# Designing a minibinder against a Flavobacteriaceae lipocalin-like protein

The target is a lipocalin-like domain-containing protein from Flavobacteriaceae.

Target sequence: MKKTNLLAILLIISTLLSSCSSDDSQENSICGEIIDQPAKGVFRGFNFTVTGGDFRSQFDEYFCRIHVFEVTGGSCTFPEFEPIQGSIIFSLSNLSPQTITLSDVLGEGESLNFNTIETIDNESVTIVELATCGKIEITEASETMITGRVVATGQKGSTINGNFTLDLCQN

Starting binder: MSRRARLEAAGIRVDLTDDEVTIYRNGKEIASEPLNGPTQEDVDYYAFQLKRRFKDEPVSVRIS

Folding the sequences together gives this model.
């Protein structure tokens, strides 16, 4: 399945927003420092400690998902979680040690999402909470496993801080 | 206004069907492309891609 045509169209629509690259992000901004601990935080009012994670190759990116609730079923492409169906999403352009700065400002930094699925009028709807600050440090990456640590705070108050490990999810 | 109506009227809404993904901005279709059966992986992908391109707008994604 090719998705590049839709993304190219979206880039054309958004080209009026000329972004300038910036390196003025700081590690100890309002999101604080990464703590050496299994990743934990608050997600939609639930305290969590990381339970796992997965990643997969998509075109020229690696789509990464941190699991923050207990897996109760499904597959690695669609894990089923409780108490709510939610996860934390980010992407990498390559499999190497690197630091990614997070921002909710268009044209600045990279993105991390706190995503939930809600049932609205008998339809499943994914609702996105974007991180406003933070960073992701990838300490080891291979084609089968990614190890890193993260600190982030979302626009609706969700948080994560600590270490994670992601395993390859093959379709 | 119900929550469904607010999600349909404002921001970025992405609808995935068996054969198509359609993107709306503020209730107006701005893009579409073929889709070969929606999966939750597709939902997560479009949610991420749209949010990083429209950071200052709410984004919602559904299979319909």
């Amino acid at each position: 399945m090719k998705k590049t045509n839709l993304l190219a169209i979206l880039l054309i629509i958004s080209t009026l927003l000329s972004s300038c690259s910036s390196d003025d992000s700081q590690e100890n901004s309002i999101c604080g420092e990464i703590i050496d601990q299994p990743a934990k935080g608050v997600f939609r009012g639930f305290n969590f400690t990381v339970t796992g994670g997965d990643f997969r190759s998509q075109f020229d990116e690696y789509f990464c998902r941190i699991h923050v609730f207990e897996v109760t079923g499904g597959s690695c492409t669609f894990p089923e979680f409780e108490p709510i169906q939610g996860s934390i999403i980010f992407s990498l352009s390559n499999l190497s040690p690197q630091t990614i700065t997070l921002s909710d400002v268009l044209g600045e930094g990279e993105s991390l999402n706190f995503n939930t699925i809600e049932t609205i009028d008998n339809e499943s709807v994914t609702i996105v909470e974007l991180a406003t600050c933070g960073k992701i440090e990838i300490t080891e990456a291979s084609e089968t496993m990614i190890t890193g640590r993260v600190v982030a705070t979302g626009q609706k108050g969700s948080t994560i801080n600590g270490n994670f490990t992601l395993d390859l999810c093959q379709n | 206004m119900s929550r469904r109506a607010r999600l349909e009227a404002a921001g970025i809404r992405v609808d995935l069907t068996d054969d198509e993904v359609t993107i709306y901005r503020n209730g107006k279709e701005i893009a579409s492309e073929p889709l070969n059966g929606p999966t939750q992986e597709d939902v997560d992908y479009y949610a991420f891609q749209l949010k990083r391109r429209f950071k200052d707008e709410p984004v919602s994604v559904r299979i319909s």

All structures and binding effects described here are computed predictions, not measurements.

## The binder's helix and neighbouring strand

Step 1 applies L35M/E41K/F48H/K51L to the starting design, the first incumbent, and predicted affinity falls sharply. In the incumbent, binder F48 rests against target F63, I89, F90, S91 and S111. Binder E41 forms a salt bridge with target R56, binder K51 lies against target V128 and L130, and binder L35 makes no lasting contact. The variant has no reliable pose. A more polar ring at 48 or a positive charge facing arginine could be responsible, but the effects cannot be separated.

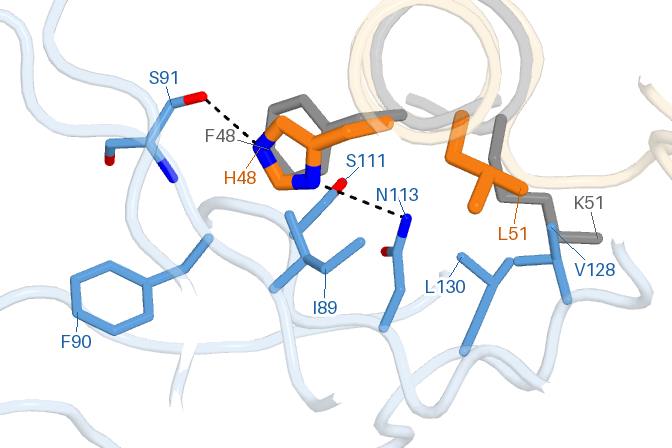
F48H and K51L near target I89, F90, S91, V128 and L130, with old side chains gray, new ones orange and target residues blue. Each close-up shows one of several predicted models, with close polar atoms joined by dashes; the description keeps to bonds found in a majority of the models.

With F48I/R53Y in step 2, computed binding goes down. Binder I48 keeps target I89 and F90 but no longer reaches F63, S91 or S111, while binder Y53 trades target L10 for L11, S14 and L106. The salt bridge from binder D44 also moves from target R65 to R56. Isoleucine may be too short to replace the ring, although Y53 could share the blame.

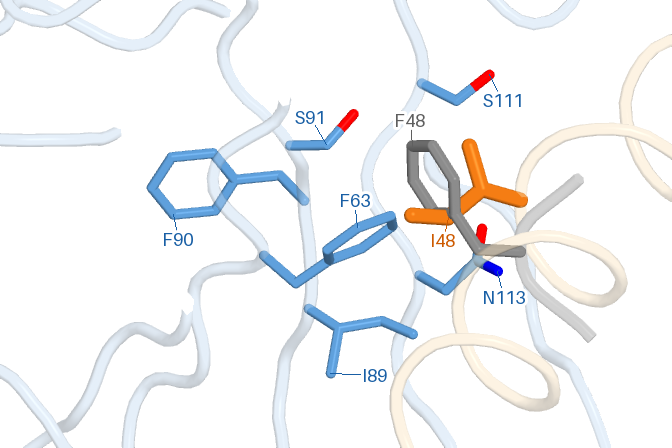
F48I beside target F63, I89, F90, S91 and S111.

I30K/S32D, in step 3, makes the binder much less likely to bind, by the model. Both positions lie on a binder strand, where I30 grazes target L10 and I13 and S32 grazes target L6. No convincing complex emerges, perhaps because charges sit poorly beside these hydrophobic residues.

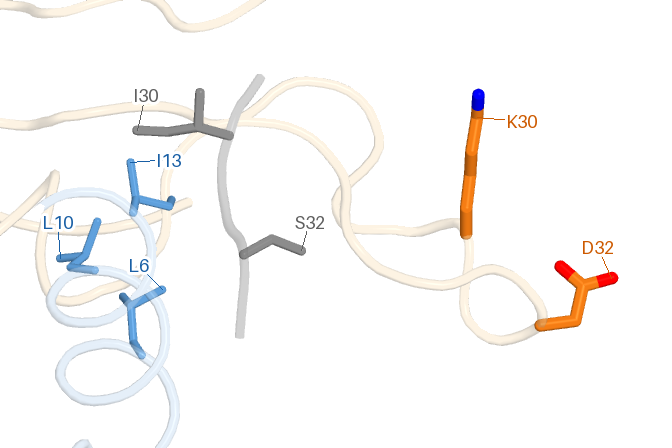
I30K and S32D laid onto the incumbent's pose, near target L6, L10 and I13.

Step 4 introduces F48S/L50G/K55W/R62K, and computed binding drops steeply. Binder K55, in a loop, normally hydrogen bonds to the backbone of target S103, V105 and E108. Binder L50 touches target L10, and binder R62 pairs with target E123. The model cannot place the variant with confidence. Serine removes the ring at 48, glycine tends to destabilize helices, and tryptophan lacks lysine's charged tip, so several explanations compete.

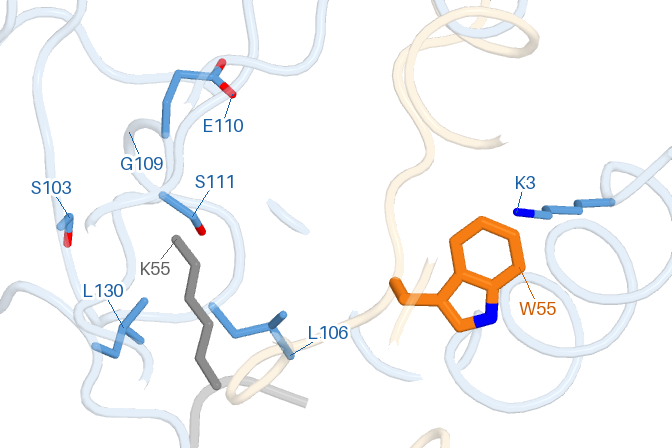
K55W laid onto the incumbent's pose, near target S103, L106, G109, E110 and L130.

In step 5, A47V alone brings a large fall in predicted affinity. The binder's helical A47 only brushes target N113, N115, T126 and V128, yet valine leaves the pose uncertain. There may be little room here, and a β-branched residue also suits a helix less well.

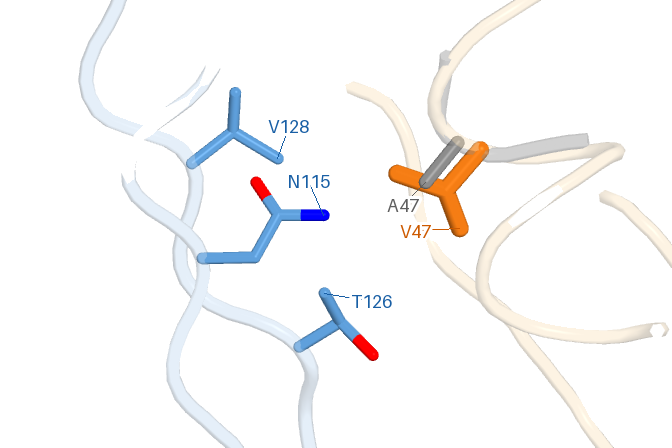
A47V facing target N115, T126 and V128.

## Strand and loop positions around the helix

Step 6 makes E33A, and computed binding goes far down. The binder's strand residue E33 lies against target K3 and L6 and hydrogen bonds to the L6 backbone. Alanine cannot supply that side-chain bond, which may explain why no dependable pose remains.

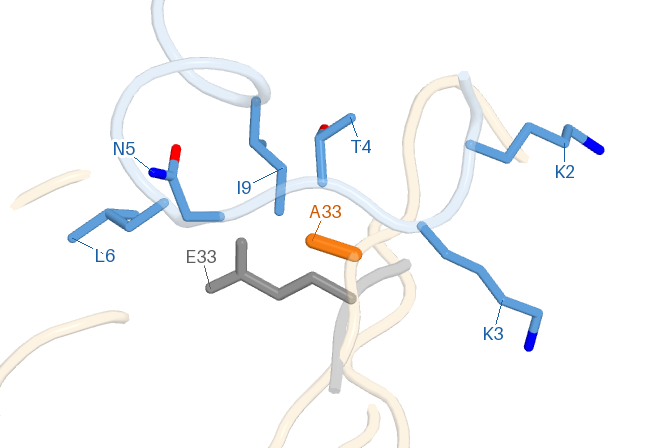
E33A beside target K3, T4, N5 and L6.

Predicted affinity falls heavily with K55Q in step 7. Besides its hydrogen bonds, binder K55 lies along target D104, V105, L106 and L130. Glutamine can donate hydrogen bonds too, but it is shorter and neutral, and the model finds no trustworthy pose. The target loop seems to need lysine's reach, its charge, or both.

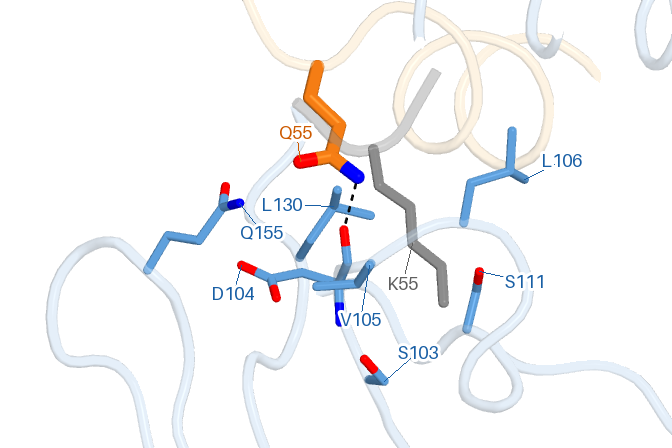
K55Q near target S103, D104, V105, L106 and L130.

S32A in step 8 leaves computed binding about level. The faint contact between binder position 32 and target L6 disappears, as does the salt bridge from binder D42 to target K3. The serine hydroxyl appears dispensable, but with no gain the incumbent stays.

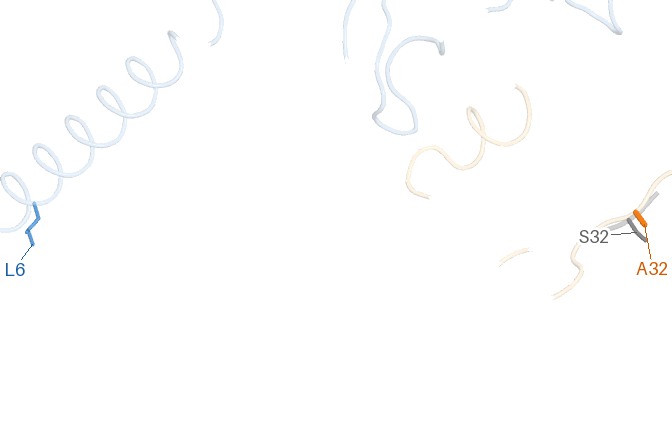
S32A beside target L6.

After R4K/K28E in step 9, predicted affinity is essentially unchanged, and the incumbent is retained. On the binder's first strand, K4 preserves arginine's contact with target D121 and its salt bridge with target E123. Binder position 28 has no persistent target partner with either charge.

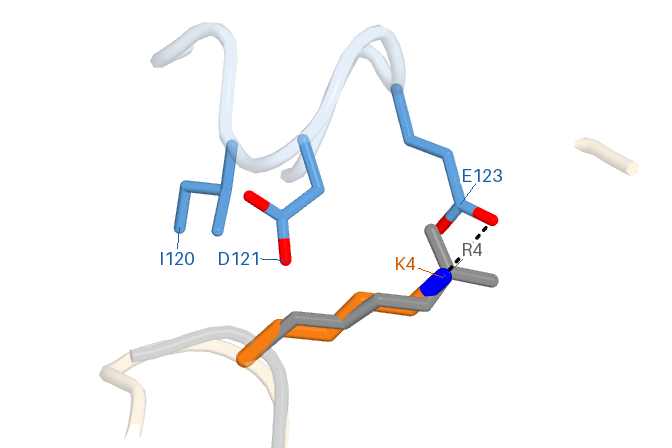
R4K near target I120, D121 and E123.

Step 10 tries K55F, and the binder is far less likely to bind, by the model. No credible pose results. A phenyl ring could in principle lie against target V105 and L130, but it offers nothing to the loop's backbone carbonyls. Hydrophobic contact alone is apparently insufficient.

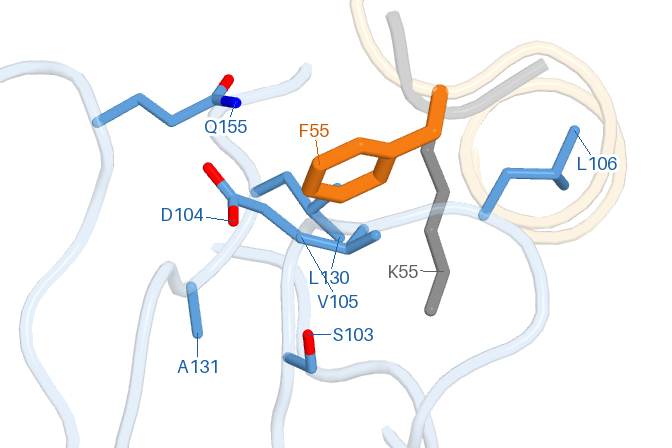
K55F laid onto the incumbent's pose, near target S103, D104, V105, L106 and L130.

## The helix face and the last strand

With Y46K/A47G/F48L/R53M in step 11, computed binding plunges and the pose becomes unreliable. In the incumbent, binder Y46 touches target K3 and L6, and binder R53 touches target L10. The mutations put a positive charge near target K3, introduce a helical glycine and remove the ring at 48. None can be singled out.

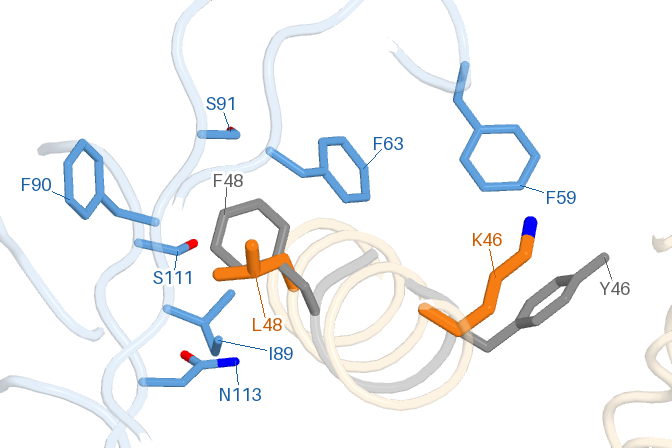
F48L and Y46K, with target F59, F63, I89, F90 and S91.

Predicted affinity falls with Y46W/S60N in step 12. Binder W46 loses tyrosine's contacts with target K3 and L6, and binder I23 and E33 also lose L6. Binder N60, on the last strand, settles against target V125, which serine only grazed. The larger ring may disturb the fit against the target's N-terminal segment, though it is not tested alone.

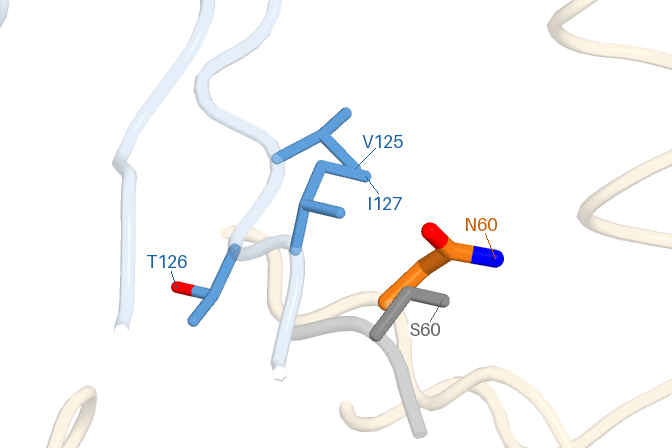
S60N beside target V125, T126 and I127.

Step 13 combines Y45I/R52L/F54L/I63F, and computed binding goes down markedly, with no well-defined pose. Binder Y45 had touched target K3 and Q58, F54 had touched target L10, and I63 had skimmed target S124. Binder R52 had formed a salt bridge with target E61 and a hydrogen bond with target S91. Leucine can make neither, one plausible cause among several.

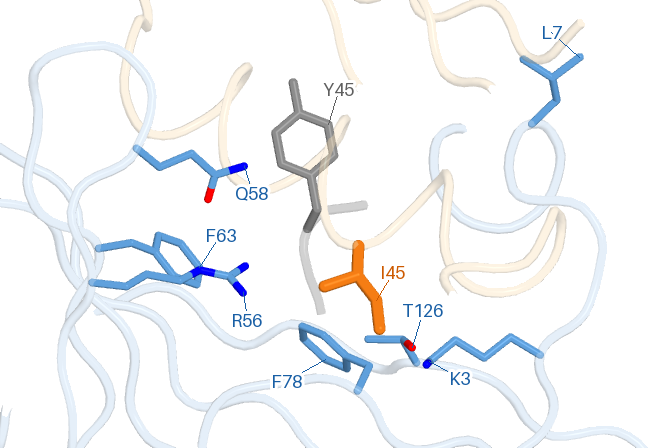
Y45I near target K3, L7, R56, Q58 and F63.

In step 14, E41T/F48Y/R53M/I63L raises predicted affinity and becomes the incumbent. Binder Y48 keeps all of phenylalanine's contacts and adds hydrogen bonds to target S91 and to the backbone of S91 and S111. Binder T41 gives up the salt bridge with target R56 but hydrogen bonds to target R65. Binder M53 still touches target L10, and binder L63 still skims target S124. Tyrosine seems well matched to a site with both hydrophobic and polar groups, but the gain belongs to the whole set.

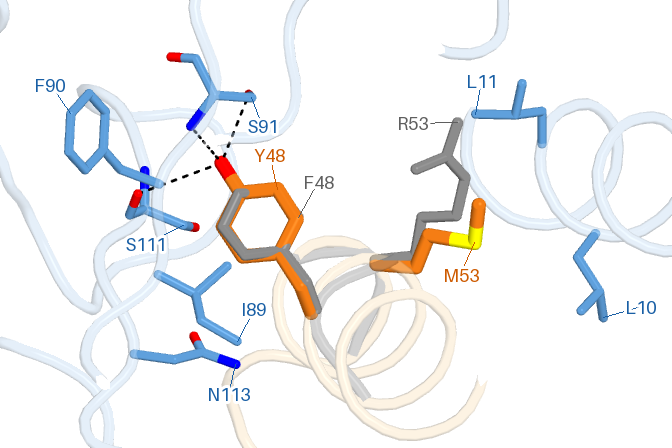
F48Y and R53M, with target L10, I89, F90, S91 and S111.

## The periphery, the loop and the strand pairing

Computed binding goes up with A10G/I30V in step 15, and both mutations are carried forward. Binder loop position 10 has no lasting target contact before or after, and binder V30 brushes target L6 where isoleucine brushed L10. The pose shifts: binder V61 and L63 gain contact with target T126 and I117 respectively, while binder R3 and R4 lose contacts around target E118 to D121. The mutated residues' own contacts do not explain the improvement.

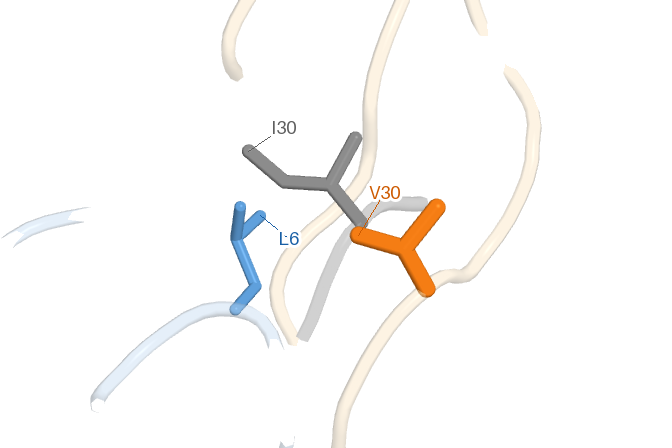
I30V beside target L6, with the old binder laid onto the new pose.

Step 16 makes Y46F/Q49D/K51E/K55I, and the design is much less likely to bind, by the model. Binder Y46 now only grazes target L7, but the other positions are more engaged. D49 puts a negative charge where glutamine hydrogen bonded to target E61, E51 reverses the charge beside target V128 and L130, and I55 cannot make lysine's bonds to the target loop. The pose is undetermined, as with the earlier replacements of K55.

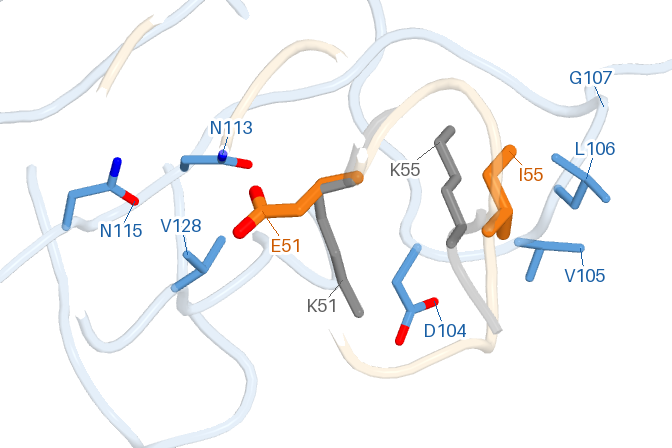
K55I and K51E laid onto the incumbent's pose, near target D104, V105, L106 and V128.

D56V/V61L, in step 17, lowers predicted affinity greatly and yields no secure pose. Binder D56 lies just within reach of target D104 and L106. Binder V61 touches target T126 and pairs with it backbone to backbone. Leucine may crowd this strand pairing, though the loop mutation could also matter.

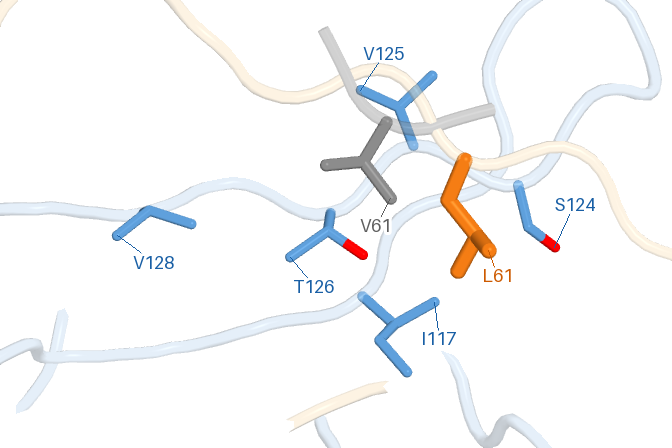
V61L near target I117, S124, V125, T126 and V128.

With Y48L/K51F/K55M/R62L in step 18, computed binding falls a long way. The pose shifts. Binder L48 loses target F63 and S91, and binder F51 keeps target V128 but not L130. Binder M55 retains only target L130, while binder L62 loses the salt bridge with target E123. These hydrophobic replacements appear to give up polar bonds without adding packing of their own.

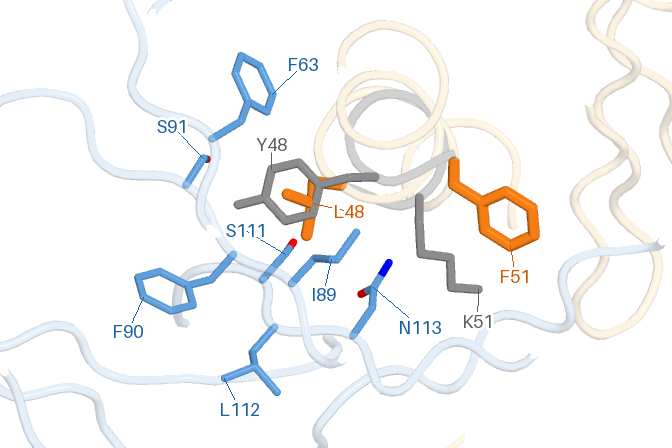
Y48L and K51F, with target F63, I89, F90, S91 and S111.

Step 19 makes V61A, and predicted affinity rises, giving a new incumbent. Binder A61 no longer packs against target T126 but keeps the backbone pairing. Binder Q40 gains a hydrogen bond to T126, and binder D44 and Y46 regain target F63 and L6 respectively, although a few contacts elsewhere lapse. A smaller side chain may let the binder seat better, which also fits the result with leucine.

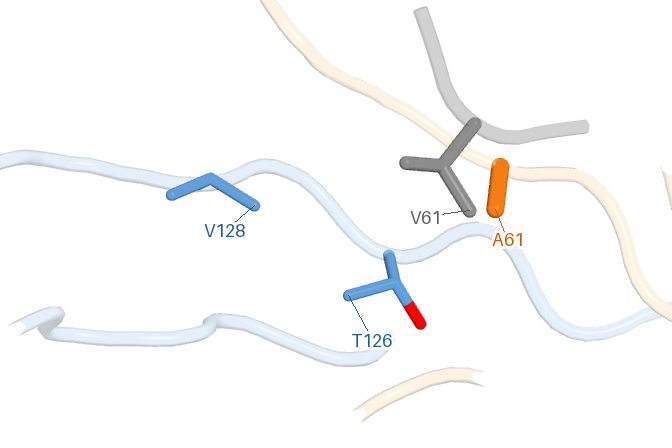
V61A beside target T126 and V128.

## What the target wants from a binder

The best design carries A10G/I30V/E41T/F48Y/R53M/V61A/I63L. Its modelled interface is confident, and its predicted binding is far better than that of the start.

Final binder: MSRRARLEAGGIRVDLTDDEVTIYRNGKEVASEPLNGPTQTDVDYYAYQLKRMFKDEPVSARLS

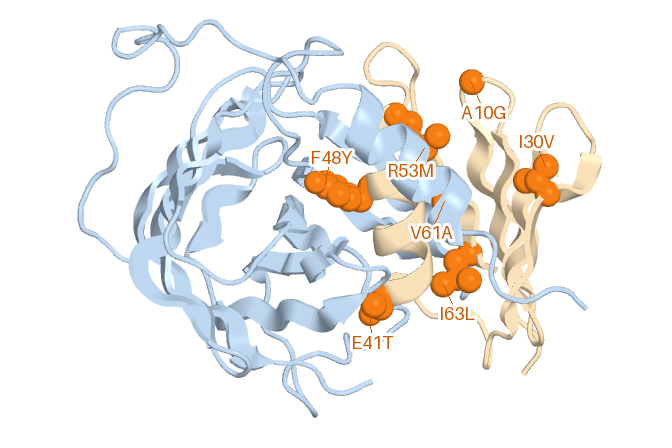
The whole final complex, with the target pale blue, the binder pale orange and side chains that differ from the start as orange spheres.

The predictions favor an aromatic ring at binder position 48, apparently best as tyrosine, covering target F63, I89 and F90 and bonding to S91 and S111. They favor lysine at binder 55 for the backbone of the target's S103 to E108 loop. Every variant replacing it fares far worse, including two single mutations.

Alanine is preferred to valine at binder 47 and 61, both near target T126, and binder residues 59, 61 and 63 pair by their backbones with target V128, T126 and S124. Glutamate is favored over alanine at binder 33, beside the target's N-terminal segment.

Support is less direct for the surrounding polar contacts: binder T41 and D44 with target R65, binder Q49 and R52 with target E61, and binder R62 with target E123. The predictions argue for keeping these, and against adding bulk near target T126, placing new charges at binder 30 and 32 together, or replacing the polar anchors with hydrophobic side chains.